The target is a polysaccharide biosynthesis protein, or possibly one domain of it. The site was a largely hydrophobic surface of helices and nearby loops, with charged side chains around its edge. The binder was a 63-residue minibinder that laid two helices across this surface.

Target sequence: MADKKTGRGKDEVKICIACSAGGHLTEIKLLKKIYEKNEHFFLTFKRNNSLSLSKKEKVYFIKDPSRNPLSLLVNIVQSFRILKKENPDYIISNGAGVAIPACYIAKMMGKKVIFIESFCRMEPSLSGKLAHPVSDLFLVQYPQLKESYKKAVYAGSFI

Starting binder: MSKKLKKAAKKLAKAFKKLVKAVEKGEEGESKEDIKEAPIEFSSALMEFIEEIEEEEEEEEEQ

Modelled complex:
């Protein structure tokens, strides 16, 4: 017997879009038709295209954790405080390292994590491998990547 | 930064380094056990660090 919930009422969700600036940000903006229908905000680091985006979108700048353990800790504190304040329902990310702590934090807060291997990745990326364990939906753009990721769903080239 | 928070921060940084290493070495077929365990260890260290952050914020609000 299937239990049916009548609580389908919420038409609007809040989405955190977390990614590196530059090419990752350019690619994930192709999902605009999905995220523009919902309340949303971006988590990224400062670069020319993310600064331009911040003029027309809600953008939080977080530290790129790069080579520095202190930068990782700063990134984690920033990401936690922003996710706690905004309380999104979903986090969507295509990488890279700047977004990985936010994915883990969101999962620990009980949020849904959607990760998308970048269009340029015909082989598993480091950020994809790091995010896969906490992803509720893991999208790949090349079918052969399903062999590398047990939970992968082939999304084709619609991004 | 308190001694508890500093210890949690060091543990977290080490767990992240282990996670990155496990993923990189797993590509070369060295340790599949580390690939499964490292995310769990990182998540645990992350939880501890966040808890210490929240405890210190509560103490600051009392003052």
């Amino acid at each position: 017997m299937a239990d049916k919930k009548t609580g389908r009422g919420k038409d609007e969700v809040k989405i955190c879009i977390a990614c590196s600036a530059g090419g990752h940000l350019t690619e994930i903006k192709l999902l605009k038709k999905i995220y523009e229908k919902n309340e949303h905000f971006f988590l990224t680091f400062k670069r020319n295209n993310s600064l331009s985006l911040s003029k027309k979108e809600k953008v939080y700048f977080i530290k790129d954790p790069s080579r520095n353990p202190l930068s990782l800790l700063v990134n984690i504190v920033q990401s936690f405080r922003i996710l706690k304040k905004e309380n999104p329902d979903y986090i969507i990310s295509n990488g890279a390292g700047v977004a990985i702590p936010a994915c883990y934090i969101a999962k620990m807060m009980g949020k849904k994590v959607i990760f998308i291997e970048s269009f340029c990745r015909m082989e598993p990326s480091l950020s994809g491998k790091l995010a896969h364990p906490v992803s509720d939906l893991f999208l790949v753009q090349y079918p052969q990547l399903k062999e590398s990721y047990k939970k992968a769903v082939y999304a084709g080239s619609f991004i | 930064m308190s001694k508890k928070l500093k210890k949690a921060a060091k543990k977290l940084a080490k767990a992240f380094k282990k996670l990155v290493k496990a993923v990189e070495k797993g590509e070369e077929g060295e340790s599949k056990e580390d690939i499964k365990e490292a995310p769990i260890e990182f998540s645990s260290a992350l939880m501890e660090f966040i808890e210490e952050i929240e405890e210190e914020e509560e103490e600051e609000e009392e003052q």

At the outset, the binder's first helix touched target Leu72, Leu73, Ile76, Leu126 and Leu130. Its second covered target Phe80, Tyr104, Ile105 and Met108, and binder glutamates paired with target Arg81, Lys84 and Lys129. All structures and outcomes here were computed, and none was checked by experiment.

Each candidate was compared with the template, meaning the best design up to that point. Changes always refer to binder residues.

## Candidate 1

Changing phenylalanine 16 to isoleucine and proline 39 to lysine weakened the modelled interaction. In the template, binder Phe16 lay against target Leu72, and binder Pro39 against target Pro133. The candidate could not be placed reliably, so its contacts offered no explanation, and neither change could be blamed alone.

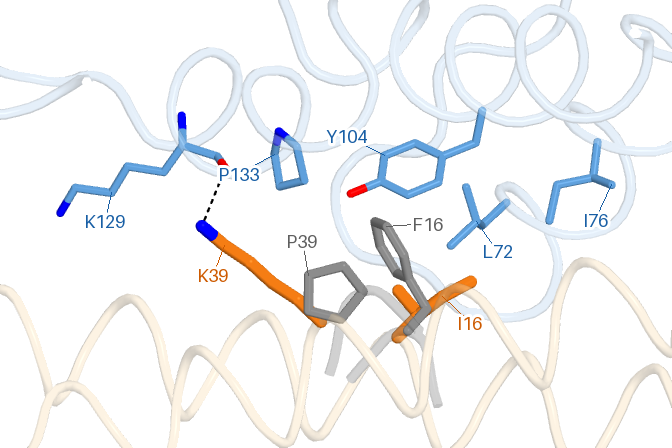
Phenylalanine 16 to isoleucine and proline 39 to lysine near target Leu72, Tyr104 and Pro133, with old side chains gray, new ones orange and target residues blue. The close-ups each come from a single predicted structure, whose polar contacts are dashed; the description keeps to bonds found in a majority of the models.

## Candidate 2

With isoleucine 50 changed to valine, the modelled interaction stayed about the same. Both side chains, on the second helix, rested on target Phe80, suggesting that the extra carbon of isoleucine mattered little. The template kept isoleucine.

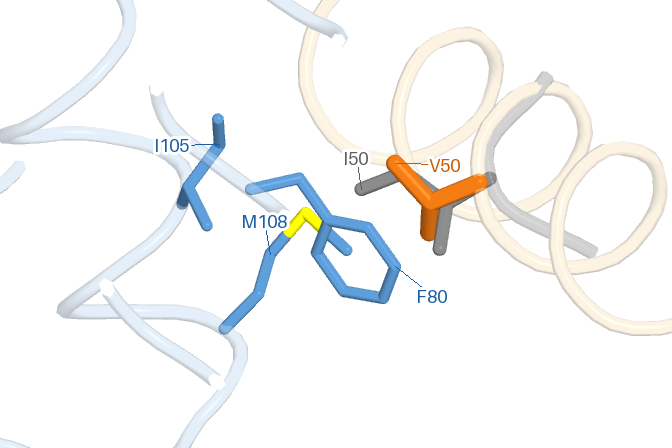
Isoleucine 50 to valine, with target Phe80, Ile105 and Met108.

## Candidate 3

Alanine 13 to histidine, together with serine 43 to proline, gave a weaker modelled interaction. Binder Ala13 had only grazed target Pro69, as had binder Ser43 with target Tyr104 and Met108. No dependable binding arrangement emerged. Proline lacks the backbone NH that a helix needs and may have distorted the second helix, though histidine could also have contributed.

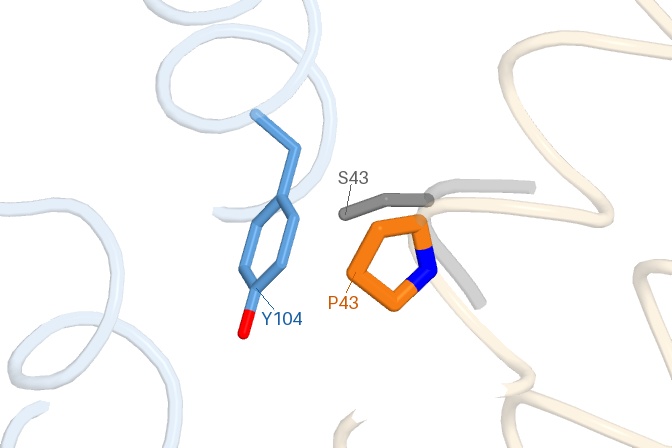
Serine 43 to proline, with target Tyr104.

## Candidate 4

Changing lysine 17 to arginine made little difference to the modelled interaction. Neither positively charged side chain held a lasting contact with the target from this first-helix position, and the template stood.

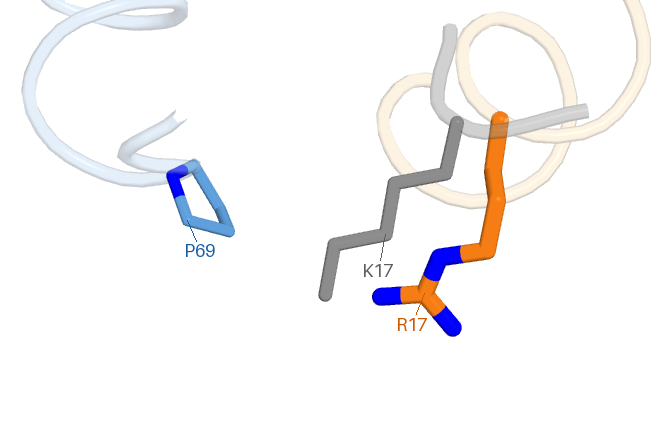
Lysine 17 to arginine, with target Pro69.

## Candidate 5

Alanine 13 to valine strengthened the modelled interaction. Where alanine had just brushed target Pro69, valine sat against both Pro69 and Leu73. Its two methyl groups probably filled spare room beside these nonpolar residues. This candidate became the template.

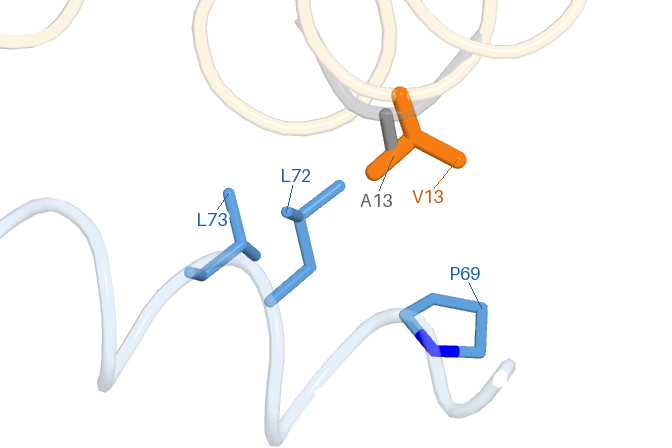
Alanine 13 to valine, with target Pro69, Leu72 and Leu73.

## Candidate 6

When leucine 46 was changed to phenylalanine, the modelled interaction became much weaker. Leucine had nestled among target Ile76, Tyr104, Ile105 and Met108, whereas the candidate's position on the target was uncertain. A rigid aromatic ring presumably suited this hollow less well, despite also being hydrophobic.

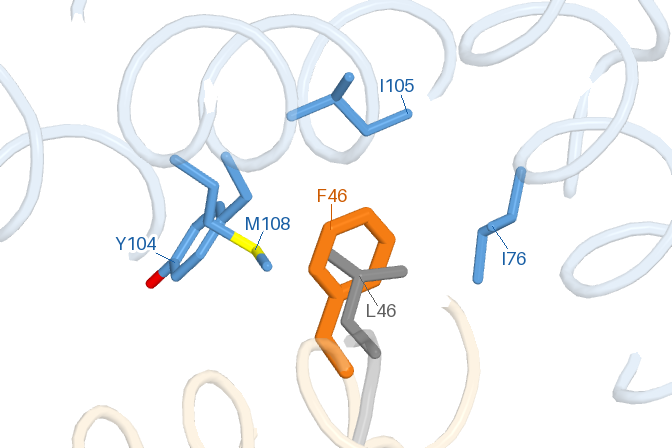
Leucine 46 to phenylalanine, with target Ile76, Tyr104, Ile105 and Met108.

## Candidate 7

Changing alanine 9 to isoleucine left the modelled interaction weaker. Both residues touched target Leu73, but binder Val13, one helical turn away, lost its own contact with that leucine. The larger side chain may have held the first helix away from the surface. Alanine was retained.

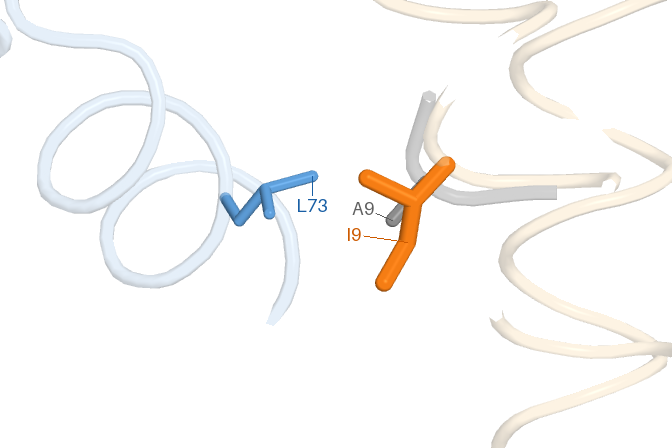
Alanine 9 to isoleucine, with target Leu73.

## Candidate 8

The modelled interaction weakened with phenylalanine 16 to leucine and glutamate 27 to aspartate. Leucine still met target Leu72. Aspartate, in the binder's connecting loop, kept the salt bridge to target Lys129 but not glutamate's packing against it. Binder Val13 also lost target Leu73, and binder Val23 lost target Leu130, so either smaller side chain may have shifted the first helix.

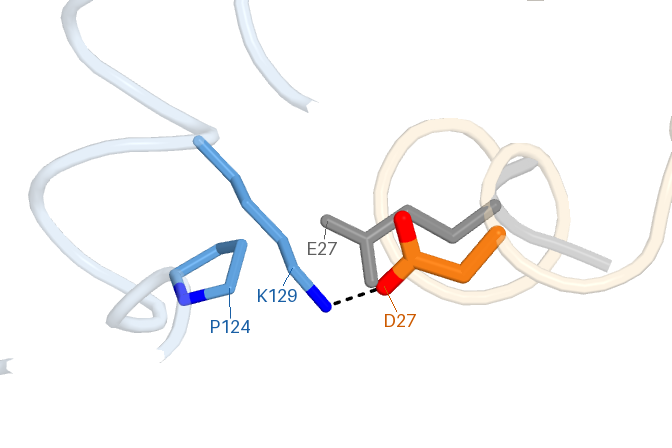
Glutamate 27 to aspartate, with target Pro124 and Lys129.

## Candidate 9

Lysine 17 to tyrosine made the modelled interaction stronger. Lysine had found no stable partner, but tyrosine lay against target Pro69 and hydrogen-bonded to the backbone of target Arg67. A ring tipped with a hydroxyl seemed well matched to a loop offering both a proline surface and exposed backbone. Although binder Glu27 lost its salt bridge and packing with target Lys129, this became the template.

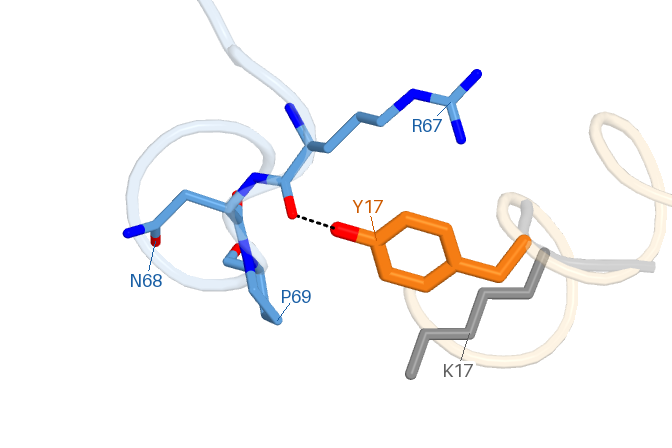
Lysine 17 to tyrosine, with target Arg67, Asn68 and Pro69.

## Candidate 10

After glutamate 24 was changed to glutamine, the modelled interaction was essentially unchanged. Both residues only skimmed target Leu126, so the charge near the end of the first helix apparently counted for little in this template. Glutamate stayed.

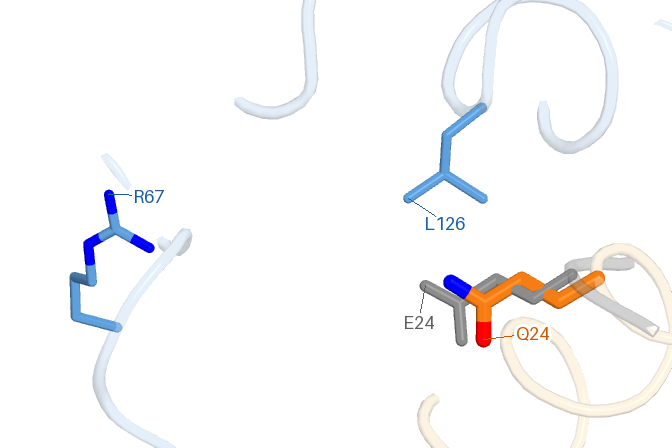
Glutamate 24 to glutamine, with target Arg67 and Leu126.

## Candidate 11

Phenylalanine 16 to leucine, paired with glutamate 57 to glutamine, sharply weakened the modelled interaction. The template had binder Phe16 on target Leu72 and binder Glu57 in a salt bridge with target Arg81. The candidate gave no trustworthy complex to inspect. Neutral glutamine cannot form that bridge, but its effect could not be separated from the loss of the ring.

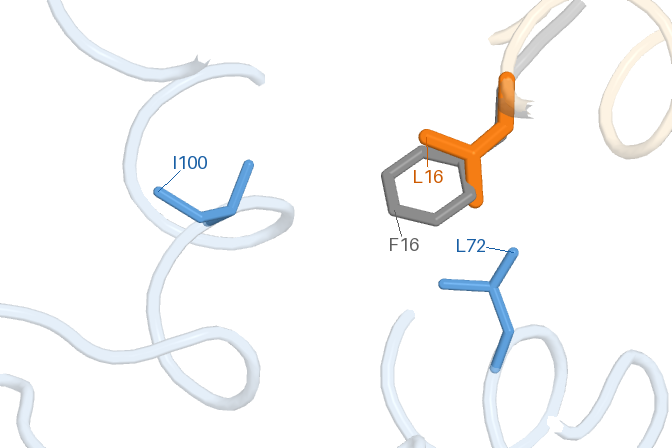
Phenylalanine 16 to leucine, with target Leu72 and Ile100.

## Candidate 12

A much weaker modelled interaction followed from changing alanine 9 to glutamine and proline 39 to tyrosine. Glutamine still touched target Leu73, while tyrosine kept proline's contact with target Pro133 and added Tyr104 and Val134. These contacts did not explain the loss. Excess bulk at either position was a possibility, consistent with the isoleucine tried at position 9.

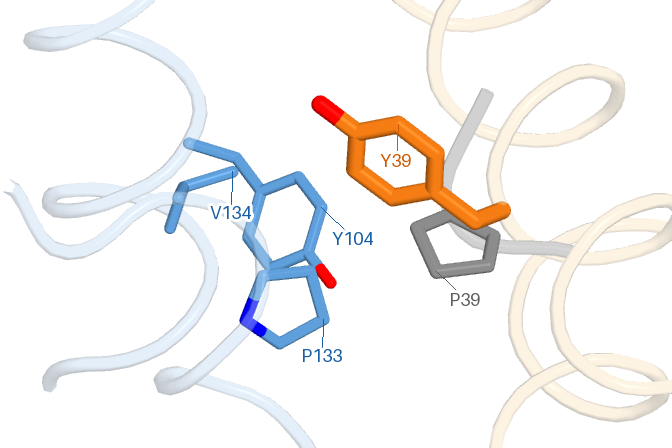
Proline 39 to tyrosine, with target Tyr104, Pro133 and Val134.

## Candidate 13

Changing phenylalanine 16 to tyrosine and lysine 36 to arginine produced a stronger modelled interaction. Tyrosine preserved the aromatic contact with target Leu72, and neither residue at position 36, on the second helix, engaged the target consistently. The contacts thus revealed neither the reason for the gain nor which change supplied it. Both entered the template.

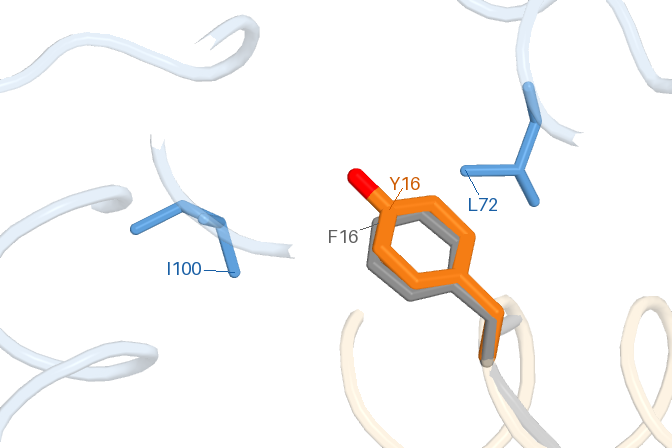
Phenylalanine 16 to tyrosine, with target Leu72 and Ile100.

## Candidate 14

With serine 43 to aspartate and glutamate 54 to phenylalanine, the modelled interaction was far weaker. Aspartate, like serine, hardly reached target Tyr104 and Met108. Binder Glu54 had leaned on target Phe80 and formed a salt bridge with target Lys84, and phenylalanine maintained neither contact. Binder Leu46 also lost target Met108. The missing bridge was a plausible cause, as was a new charge beside a hydrophobic patch.

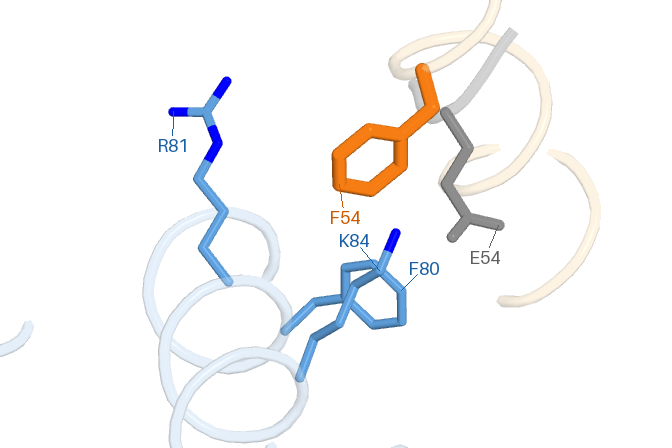
Glutamate 54 to phenylalanine, with target Phe80, Arg81 and Lys84.

## Candidate 15

Valine 13 to isoleucine and leucine 46 to tyrosine together weakened the modelled interaction. Isoleucine kept valine's contacts with target Pro69 and Leu73. Tyrosine retained leucine's partners, reached target Pro101 and hydrogen-bonded to the backbone of target Ile76 and Pro101, while binder Ser43 gained target Met108.

However, target Arg67 lost its hydrogen bond with binder Tyr17 and a salt bridge that the template made through binder Glu24. Either enlargement may have moved the binder, so that local gains cost contacts elsewhere.

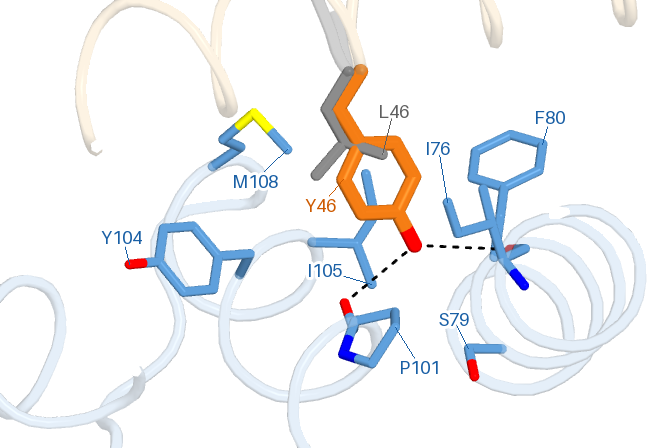
Leucine 46 to tyrosine, with target Ile76, Pro101, Tyr104, Ile105 and Met108.

## Candidate 16

The modelled interaction grew weaker on changing phenylalanine 42 to valine. Valine still touched target Tyr104, but probably covered its ring less fully. Nearby, binder Leu46 lost target Ile76. New contacts from binder Tyr16 to target Ile100 and from binder Tyr17 to target Leu72 evidently did not compensate.

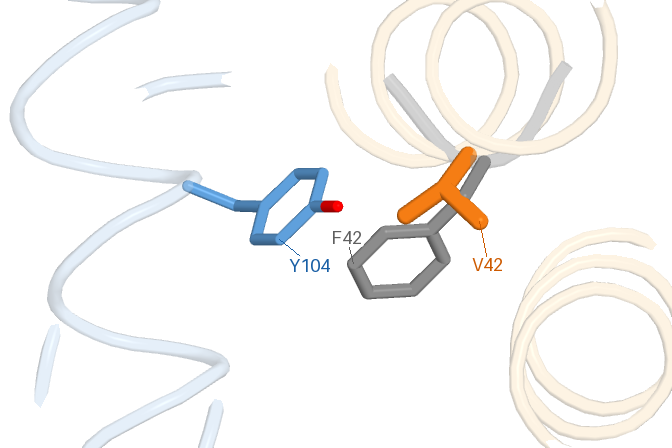
Phenylalanine 42 to valine, with target Tyr104.

## Candidate 17

Changing valine 23 to alanine and proline 39 to serine strengthened the modelled interaction. Alanine kept the contact with target Leu130 and exchanged packing on target Lys129 for a hydrogen bond made through its own backbone. Serine touched target Tyr104 as well as Pro133.

Binder Glu24 settled on target Leu126, and binder Glu27 met target Pro124 and hydrogen-bonded to target Ser148, though binder Leu46 lost target Met108. Small side chains may have let this end of the binder sit closer, but neither change was tested alone. Both were carried forward.

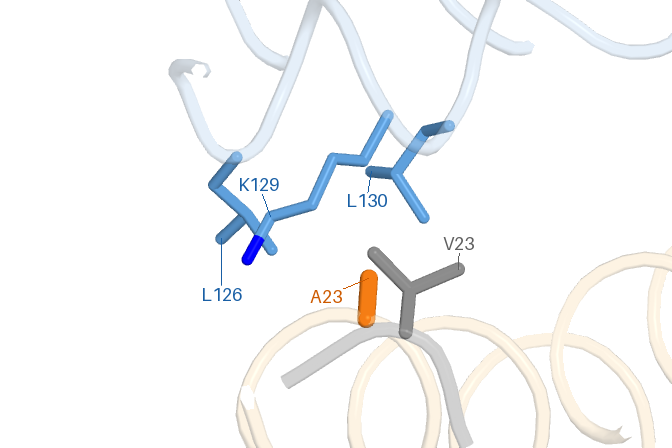
Valine 23 to alanine, with target Leu126, Lys129 and Leu130.

## The resulting design

Candidate 17 was the best overall, with a confidently placed interface and a modelled interaction far stronger than at the start. It had acquired Val13, Tyr16, Tyr17, Ala23, Arg36 and Ser39.

Final binder: MSKKLKKAAKKLVKAYYKLVKAAEKGEEGESKEDIREASIEFSSALMEFIEEIEEEEEEEEEQ

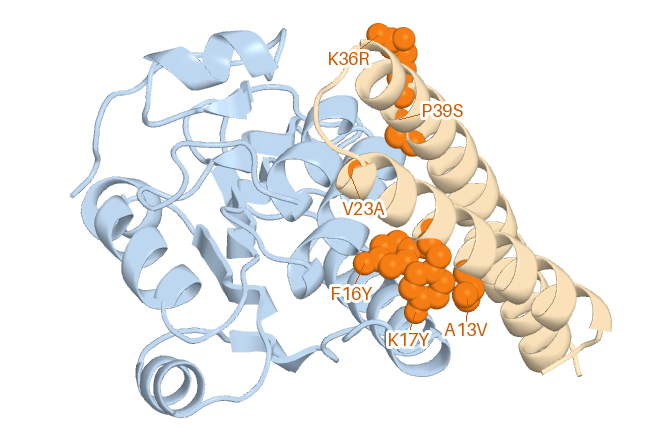
The final complex, with the target pale blue, the binder pale orange and side chains that differ from the start as orange spheres.

## What the predictions favored

On the binder's second helix, the predictions favored a hydrophobic core: Leu46 among target Ile76, Tyr104 and Ile105, and Phe42 against target Tyr104. Isoleucine or valine served at position 50, on target Phe80. Binder Met47 and Phe49 extended this surface but were never varied.

On the first helix, they favored Ala9 and Val13 beside target Leu73, an aromatic ring at 16 against target Leu72, and Tyr17 reaching target Pro69 and the backbone of Arg67 and Asn68. At the edges, the best design had small residues at binder positions 23 and 39, with binder Glu54 and Glu57 facing target Lys84 and Arg81, although these four positions were changed only in pairs with others.

The predictions argued against a ring at binder position 46, extra bulk at 9 and a small side chain at 42. On weaker evidence from paired changes, they also disfavored isoleucine or leucine at 16, large residues at 39, proline or aspartate at 43, and removal of the charge at 54 or 57.